Side-chain changes at an antibody interface with TIM50

The target was the FCP1 homology domain of TIM50, a subunit of the mitochondrial inner membrane import translocase, from Yarrowia lipolytica. The site was a largely helical surface of aromatic, aliphatic and polar residues, with a small contribution from a loop.

Target sequence: PYQRPLTLVIALDDLLVHQEWSREHGWRVAKRPGVDYFLGYLGQYYEIVLFSSQYMANCEKLIMKLDPYHAWFSHVLTREHTTYEDGKLVKDLSLMNRDMGKIIIIDPDTGCTMKQPENSIPIEPWKGTPGDKELVKLIPFLEWL

Starting antibody Fv: VH: QVQLQESGPGLVKPSETLSLTCTVSGFSASKRTIHWVRQAPGKGLEWLGVIFSKSYTEYNTPFTSRLTISVDTSKNQFSLKLSSVTAADTAVYYCARVEQLALHHWGQGTLVTVSS VL: EIVLTQSPDFQSVTPKEKVTITCRASQSVEGLLHWYQQKPDQSPKLLIKHATTLQSGIPSRFSGSGSGTDFTLTINSLEAEDAATYYCQQSEEVPFTFGQGTKLEIK

Predicted complex (target, then binder):
Amino acid sequence: PYQRPLTLVIALDDLLVHQEWSREHGWRVAKRPGVDYFLGYLGQYYEIVLFSSQYMANCEKLIMKLDPYHAWFSHVLTREHTTYEDGKLVKDLSLMNRDMGKIIIIDPDTGCTMKQPENSIPIEPWKGTPGDKELVKLIPFLEWL
Amino acid sequence: QVQLQESGPGLVKPSETLSLTCTVSGFSASKRTIHWVRQAPGKGLEWLGVIFSKSYTEYNTPFTSRLTISVDTSKNQFSLKLSSVTAADTAVYYCARVEQLALHHWGQGTLVTVSS
Amino acid sequence: EIVLTQSPDFQSVTPKEKVTITCRASQSVEGLLHWYQQKPDQSPKLLIKHATTLQSGIPSRFSGSGSGTDFTLTINSLEAEDAATYYCQQSEEVPFTFGQGTKLEIK
Repeated sequence: PYQRPLTLVIALDDLLVHQEWSREHGWRVAKRPGVDYFLGYLGQYYEIVLFSSQYMANCEKLIMKLDPYHAWFSHVLTREHTTYEDGKLVKDLSLMNRDMGKIIIIDPDTGCTMKQPENSIPIEPWKGTPGDKELVKLIPFLEWL
Repeated sequence: QVQLQESGPGLVKPSETLSLTCTVSGFSASKRTIHWVRQAPGKGLEWLGVIFSKSYTEYNTPFTSRLTISVDTSKNQFSLKLSSVTAADTAVYYCARVEQLALHHWGQGTLVTVSS
Repeated sequence: EIVLTQSPDFQSVTPKEKVTITCRASQSVEGLLHWYQQKPDQSPKLLIKHATTLQSGIPSRFSGSGSGTDFTLTINSLEAEDAATYYCQQSEEVPFTFGQGTKLEIK
């Protein structure tokens, strides 16, 4: 029997990329190991939605570098799409016009997912460590679902 | 049922471009991820690259300047082109569909010999 | 890139004996290590995925174990049809890599 497609909502910062500032170099961006394979592979099974807590103006160039052909992310949501609760920016999944039973969110900032913690897959923030293996490791689990 | 079938020229002269196709059935080429692997006679398996359902590719480092993997969704076919070939490119070439990060479905393979 | 080293390269084995093939990775591949069997003039056949999961249609005499960097394929009672070359393969990172192969022959 066919199932309706799942929606995978993923963060930008400290999940797919890590950004650091330094006086010597200004802002520098590292791309997490395996991100291209992760996005390319899971696109066959999921509608992938990028949901960043940054304003679009501040992250649009980075998003274009990550997905230059607009092939992976079906939608891009940014801070304009968050709600403000309890001193935190919250990514409220109920506002996405999707079946709540078919949404998975991956965001290392647990404060952002406080409205629907049951939809969240835990992951540690990536701080630019080379050789990180966590994205590819998730693929079999996400494919199984 | 999933099937993959490679076809190619058999013989290619040095410095020319090797061109192969992988015709698939039992699934749409536009909706799945395909890997290419080769095996020189008497040798082991070597991963060449991948094409994803949205037509993005990643190539093994030694091949990044010579290898092109593509898809023609209207023909349900994947293609591999390897330019500037030498005798070292003589091999059986396979396409394979990945599931759960393992190569579950393989074609029969097609031998390409690079010789003058 | 992650290098996979198999041992032994070649083994001549009496039927019904136990065979053990090892695969060592140059860095952790977690559980993303797979085993393939290739008979002469055939394409590889997936035997075991994710180190331990036996594939449908593969005889129960085959088993896999290990995680991280050290993995083992075991054939508990060798049959004549098991004469083949066996490869391990990692899918933890691109480029995917294979071990150099282990050829089993029947005495």

All structures and binding effects described here were predicted by computation, and none was measured. Heavy- and light-chain residues carry the prefixes H: and L:, and target residues carry none. Numbering is sequential along each chain. Each variant was compared with the parent sequence, the best design up to that point.

Per the model, H:T33A, L:G31F and L:F96L together probably enhanced recognition of the target, and they were carried forward. In CDR-H1, alanine kept the backbone hydrogen bond to Q44 but gave up threonine's other bond to it and its contact with Y41. L:F31 reached P140, where glycine had offered no side chain, while L:L96, H:H35 and H:V50 lost touch with Y37. H:R32 newly engaged Q44 and Y45, and the H:L101 backbone bonded to Y41. These gains presumably outweighed the losses.

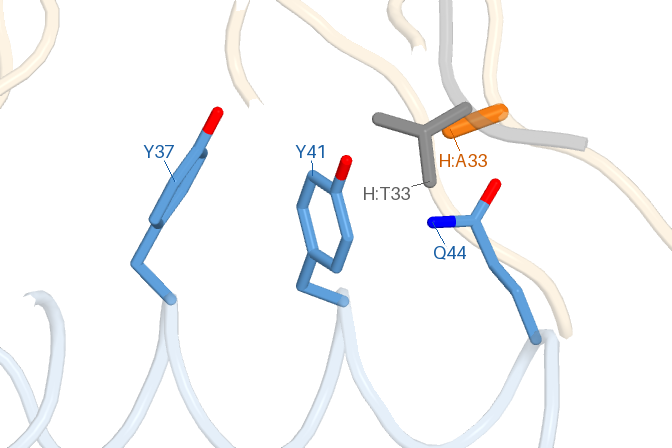
H:T33A with Y37, Y41 and Q44, showing the old side chain in gray, the new in orange and target residues in blue. In every panel, a dashed line is a polar contact in that particular model; some don't hold up in repeat predictions, and the text doesn't count them.

Introducing H:Q100V, H:L101M and L:L32Y produced a steep decline in predicted binding, and the parent sequence was retained. In CDR-H3, H:Q100 had hydrogen-bonded to Y41, P140 and E143, and H:L101 had rested against Y41, I139 and P140. L:L32 had only grazed V136 and P140. The variant could not be placed reliably on the target, so the cause remained unclear.

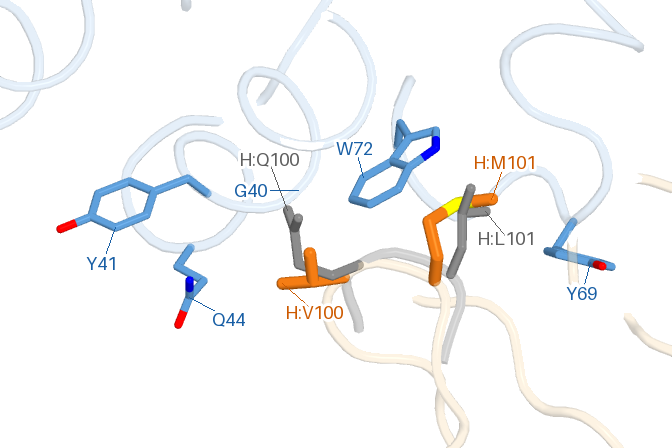
H:Q100V and H:L101M with G40, Y41, Q44, Y69 and W72, the old binder superimposed on the new pose.

What H:F52Y and L:V94L did to modelled binding was weaken it greatly, and the pair was set aside. H:F52 in CDR-H2 had covered Y37, G40 and Y41, and L:V94 in CDR-L3 had also touched Y37. Both changes were chemically modest, and without a dependable pose the contacts could not explain so large an effect.

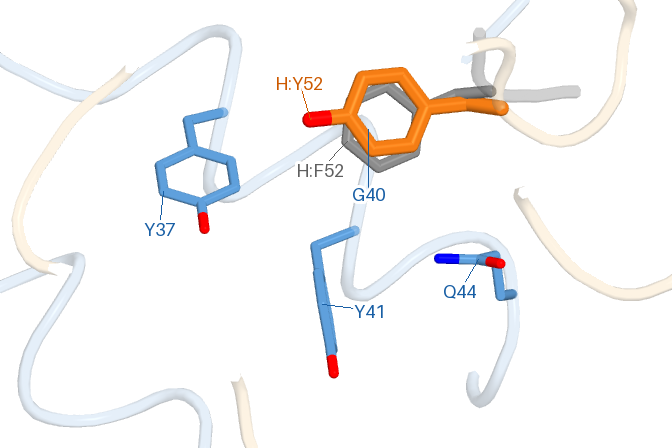
H:F52Y with Y37, G40, Y41 and Q44.

The changes H:F52S, H:E58K and L:V94F severely compromised predicted affinity and were not kept. Lysine removed a negative charge near D36, which might have been expected to help. However, serine took away the ring lying over Y37, G40 and Y41, and phenylalanine added bulk beside Y37. Disturbed packing was plausible, although no reliable pose emerged to support it.

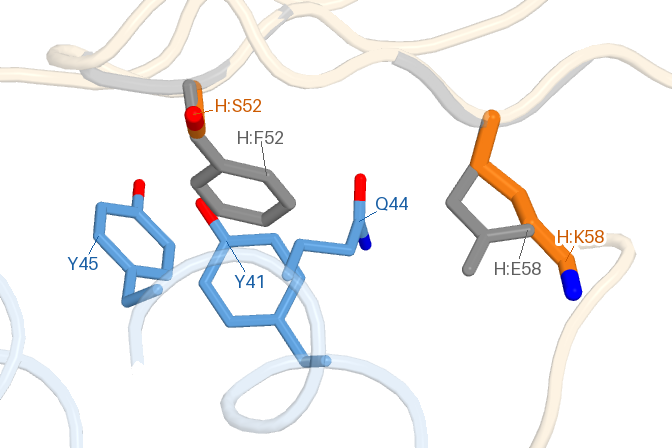
H:F52S and H:E58K with Y41, Q44 and Y45, the old binder superimposed on the new pose.

The variant carrying H:S53P and L:E30D showed better predicted binding and became the parent sequence. Proline settled against Q44, whereas the parent's serine had made no steady contact. In CDR-L1, the shorter aspartate preserved the salt bridge to K137 without glutamate's close approach to E134. Added packing, reduced repulsion or both may have been responsible.

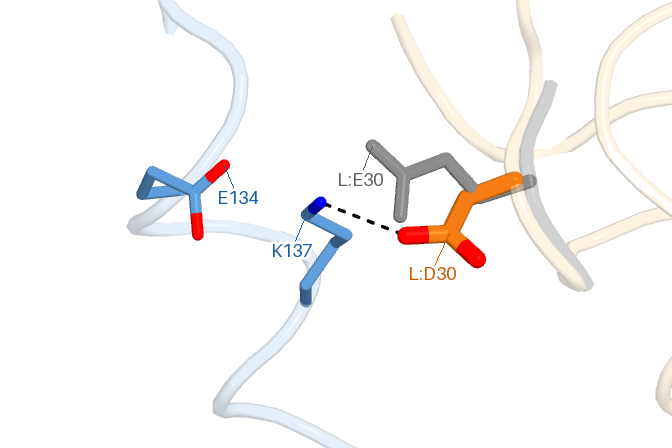
L:E30D with E134 and K137.

With H:R32Y, H:F52L and H:P53S, the modelled interaction lost much of its strength against the parent sequence, which stayed in place. Tyrosine still lay against Q44 and Y45 but lacked arginine's hydrogen bond to the Q44 backbone. Leucine reached Y37 and G40 but missed Y41, and serine gave up proline's contact with Q44. H:K54 also left A71, and L:F31 left P140. The accumulated losses apparently exceeded the gains elsewhere, such as a bond from H:Y56 to D36.

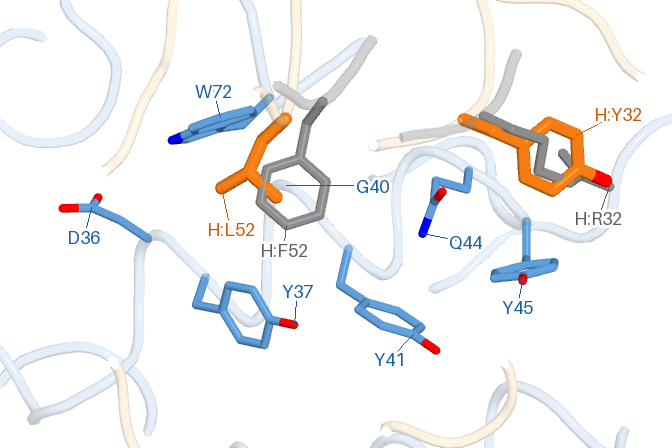
H:F52L and H:R32Y with Y37, G40, Y41, Q44 and Y45.

According to the model, H:A33L, H:Q100F and L:L32F probably impaired recognition, and they were dropped. Each larger side chain found new packing: H:L33 on Y37, Y41 and Q44, H:F100 on W144, and L:F32 on V136, K137 and P140. Yet the hydrogen bonds from H:Q100 to the P140 backbone and from L:Q27 to K133 disappeared, as did the contacts of H:F52 with Y41 and L:F31 with P140. The combined bulk may have displaced useful neighbors.

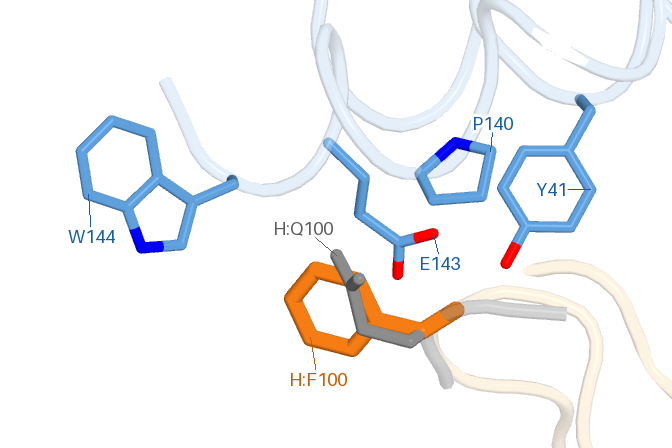
H:Q100F with Y41, P140, E143 and W144.

Introducing H:F52Y, H:V98T and L:E92I gave an improvement in predicted binding, and all three entered the parent sequence. Threonine, similar to valine in shape but bearing a hydroxyl, turned a nonpolar contact with Y41 into a hydrogen bond. Isoleucine retained glutamate's packing against K133 and extended to the hydrophobic V136. H:Y52 kept G40 and Y41 but released Y37, which H:L101 now touched. The credit could not be divided, but H:F52Y, earlier part of an unfavorable pair, was evidently acceptable here.

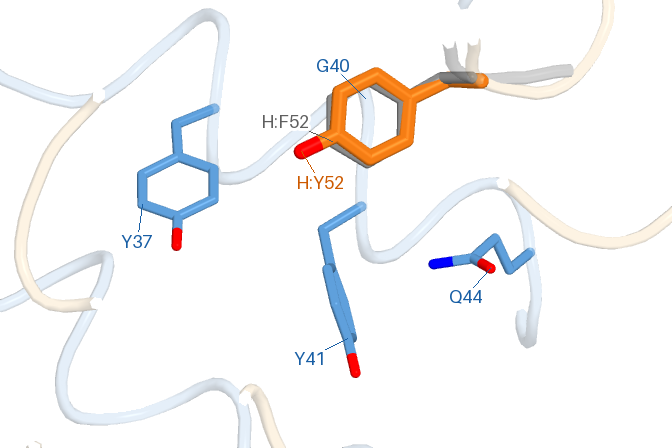
H:F52Y with Y37, G40, Y41 and Q44.

The computed effect of H:A33I, H:Y52F and H:Q100H was to leave binding about as it was, so the parent sequence stood. Isoleucine added contact with Y41, phenylalanine added Y37 and W72, and histidine traded the bond to the P140 backbone for packing against W144. H:P53 lost Q44, and L:S91 lost its backbone hydrogen bond to Y37. Gains and losses seemed to cancel.

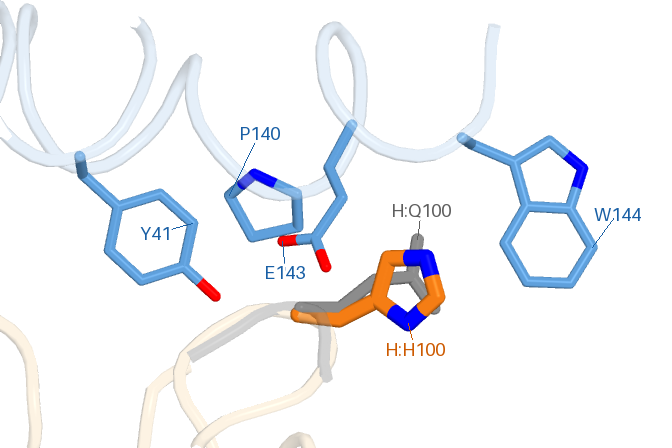
H:Q100H with Y41, P140, E143 and W144.

The changes H:Y52F, H:Y56K and L:V94L spared predicted affinity without improving it and were not adopted. Each new residue kept its predecessor's partners: G40 and Y41 for H:F52, W72 for H:K56, and Y37 for L:L94. Lysine's aliphatic stem could plausibly stand in for a ring against tryptophan.

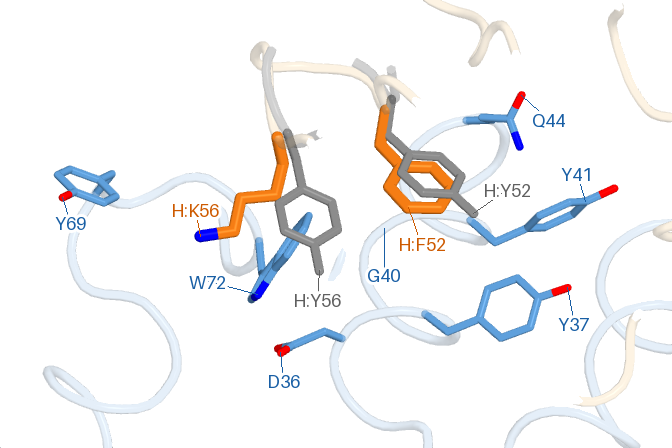
H:Y52F and H:Y56K with D36, Y37, G40, Y41 and W72.

The variant with L:H50K and L:S91Y showed far poorer modelled binding and was discarded. In CDR-L2, lysine only brushed P140, against which histidine had rested. Tyrosine kept the backbone bond to Y37 and added packing there, but H:T98 and H:Q100 lost their hydrogen bonds to Y41, and H:R32 no longer packed against Q44. These light-chain changes may therefore have shifted the seating of the heavy chain.

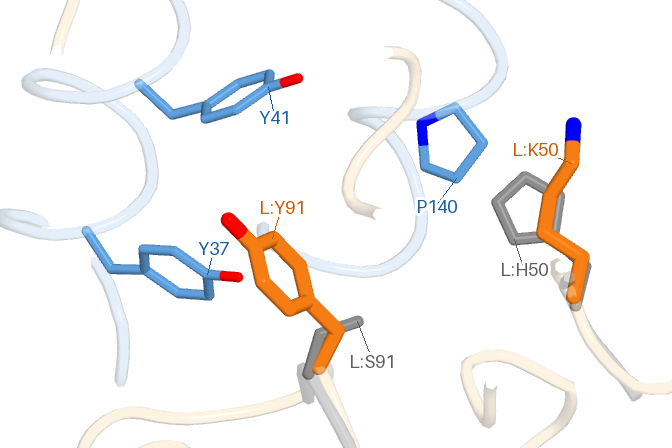
L:S91Y and L:H50K with Y37, Y41 and P140.

The predicted interaction with H:R32N, H:Y52L and H:Q100M kept roughly the strength of the parent sequence, which was retained. Asparagine scarcely reached Q44, forfeiting arginine's hold on Q44 and Y45, and leucine exchanged Y41 for Y37. Methionine lost the bonds to Y41 and P140 but still lay against P140 and E143 and added W144. That packing, with a new bond from H:Y56 to D36, may have compensated.

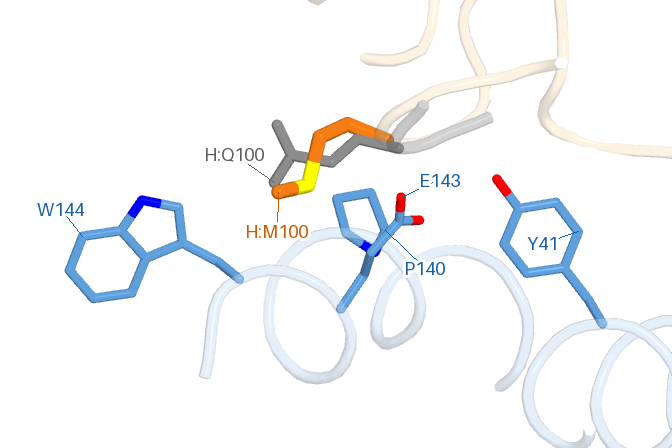
H:Q100M with Y41, P140, E143 and W144.

Per the model, H:Y52F and H:Y56K probably left recognition intact, and the parent sequence again stood. Phenylalanine added Y37 to its contacts with G40 and Y41, and lysine replaced tyrosine against W72. Backbone bonds from H:Q100 to Y41 and L:S91 to Y37 lapsed without evident net cost. Since this pair had behaved alike with L:V94L, that change appeared neutral in this background.

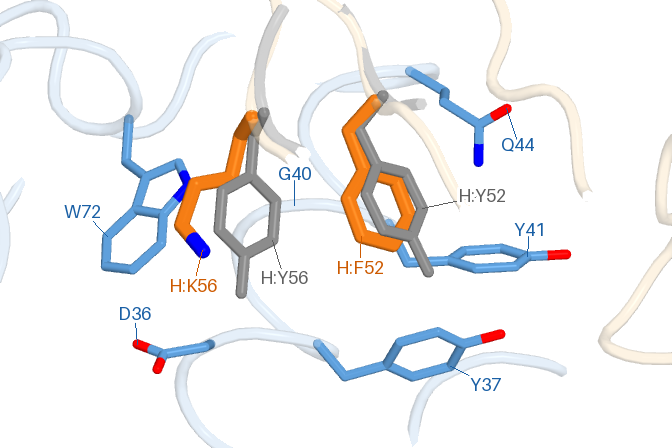
H:Y52F and H:Y56K with Y37, G40, Y41, Q44 and W72.

Introducing H:Y56S, H:L103F and L:V94L brought no appreciable shift in predicted binding, and none was kept. Even serine maintained the contact with W72, leucine met Y37 as valine had, and neither residue at H:103 steadily touched the target. H:Y52 and L:L94 coexisted here, suggesting that their earlier poor showing depended on the surrounding sequence.

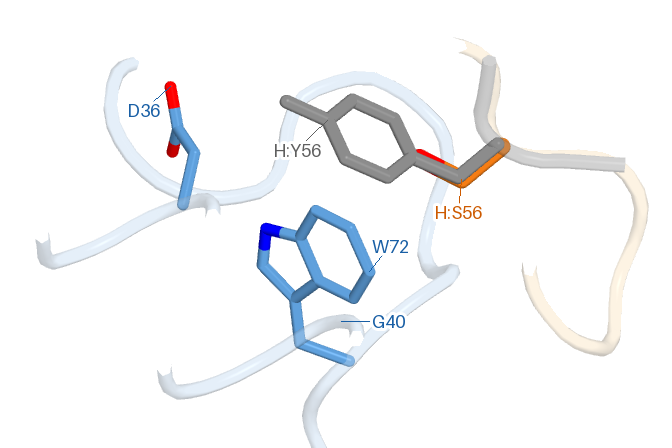
H:Y56S with D36, G40 and W72.

The best design overall carried H:T33A, H:F52Y, H:S53P, H:V98T, L:E30D, L:G31F, L:E92I and L:F96L. It was predicted to bind far better than the starting antibody, with a confidently modelled interface.

Final sequence: VH: QVQLQESGPGLVKPSETLSLTCTVSGFSASKRAIHWVRQAPGKGLEWLGVIYPKSYTEYNTPFTSRLTISVDTSKNQFSLKLSSVTAADTAVYYCARTEQLALHHWGQGTLVTVSS VL: EIVLTQSPDFQSVTPKEKVTITCRASQSVDFLLHWYQQKPDQSPKLLIKHATTLQSGIPSRFSGSGSGTDFTLTINSLEAEDAATYYCQQSIEVPLTFGQGTKLEIK

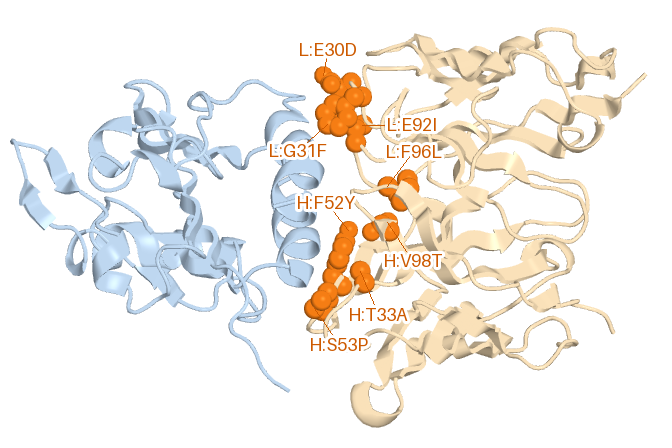
The whole final complex, with the target pale blue, the binder pale orange and side chains that differ from the start as orange spheres.

Taken together, the predictions favored a binder that engaged both the Y37 to Y45 stretch and the K133 to E143 stretch. CDR-H3 bridged them, with a small hydroxyl side chain at H:98 bonding to Y41, leucine at H:101 among Y37, Y41, I139 and P140, and glutamine at H:100, although histidine and methionine were tolerated there in combination. Around Q44, the favored set was arginine at H:32, alanine at H:33 and proline at H:53, beside either tyrosine or phenylalanine at H:52 over G40 and Y41. In the light chain, it was a short acid at L:30 for K137, an aromatic ring at L:31 for P140 and a branched hydrophobic residue at L:92 for K133 and V136. H:56 was permissive.

Because changes came in groups, the cautions applied to combinations. The predictions disfavored replacing H:Q100 and H:L101 while enlarging L:32, adding bulk at H:33, H:100 and L:32 together, and pairing lysine at L:50 with tyrosine at L:91. Removing the ring at H:52 was risky, though tolerated in one setting. Extra packing offered no predicted advantage where it came with the loss of established hydrogen bonds from CDR-H3.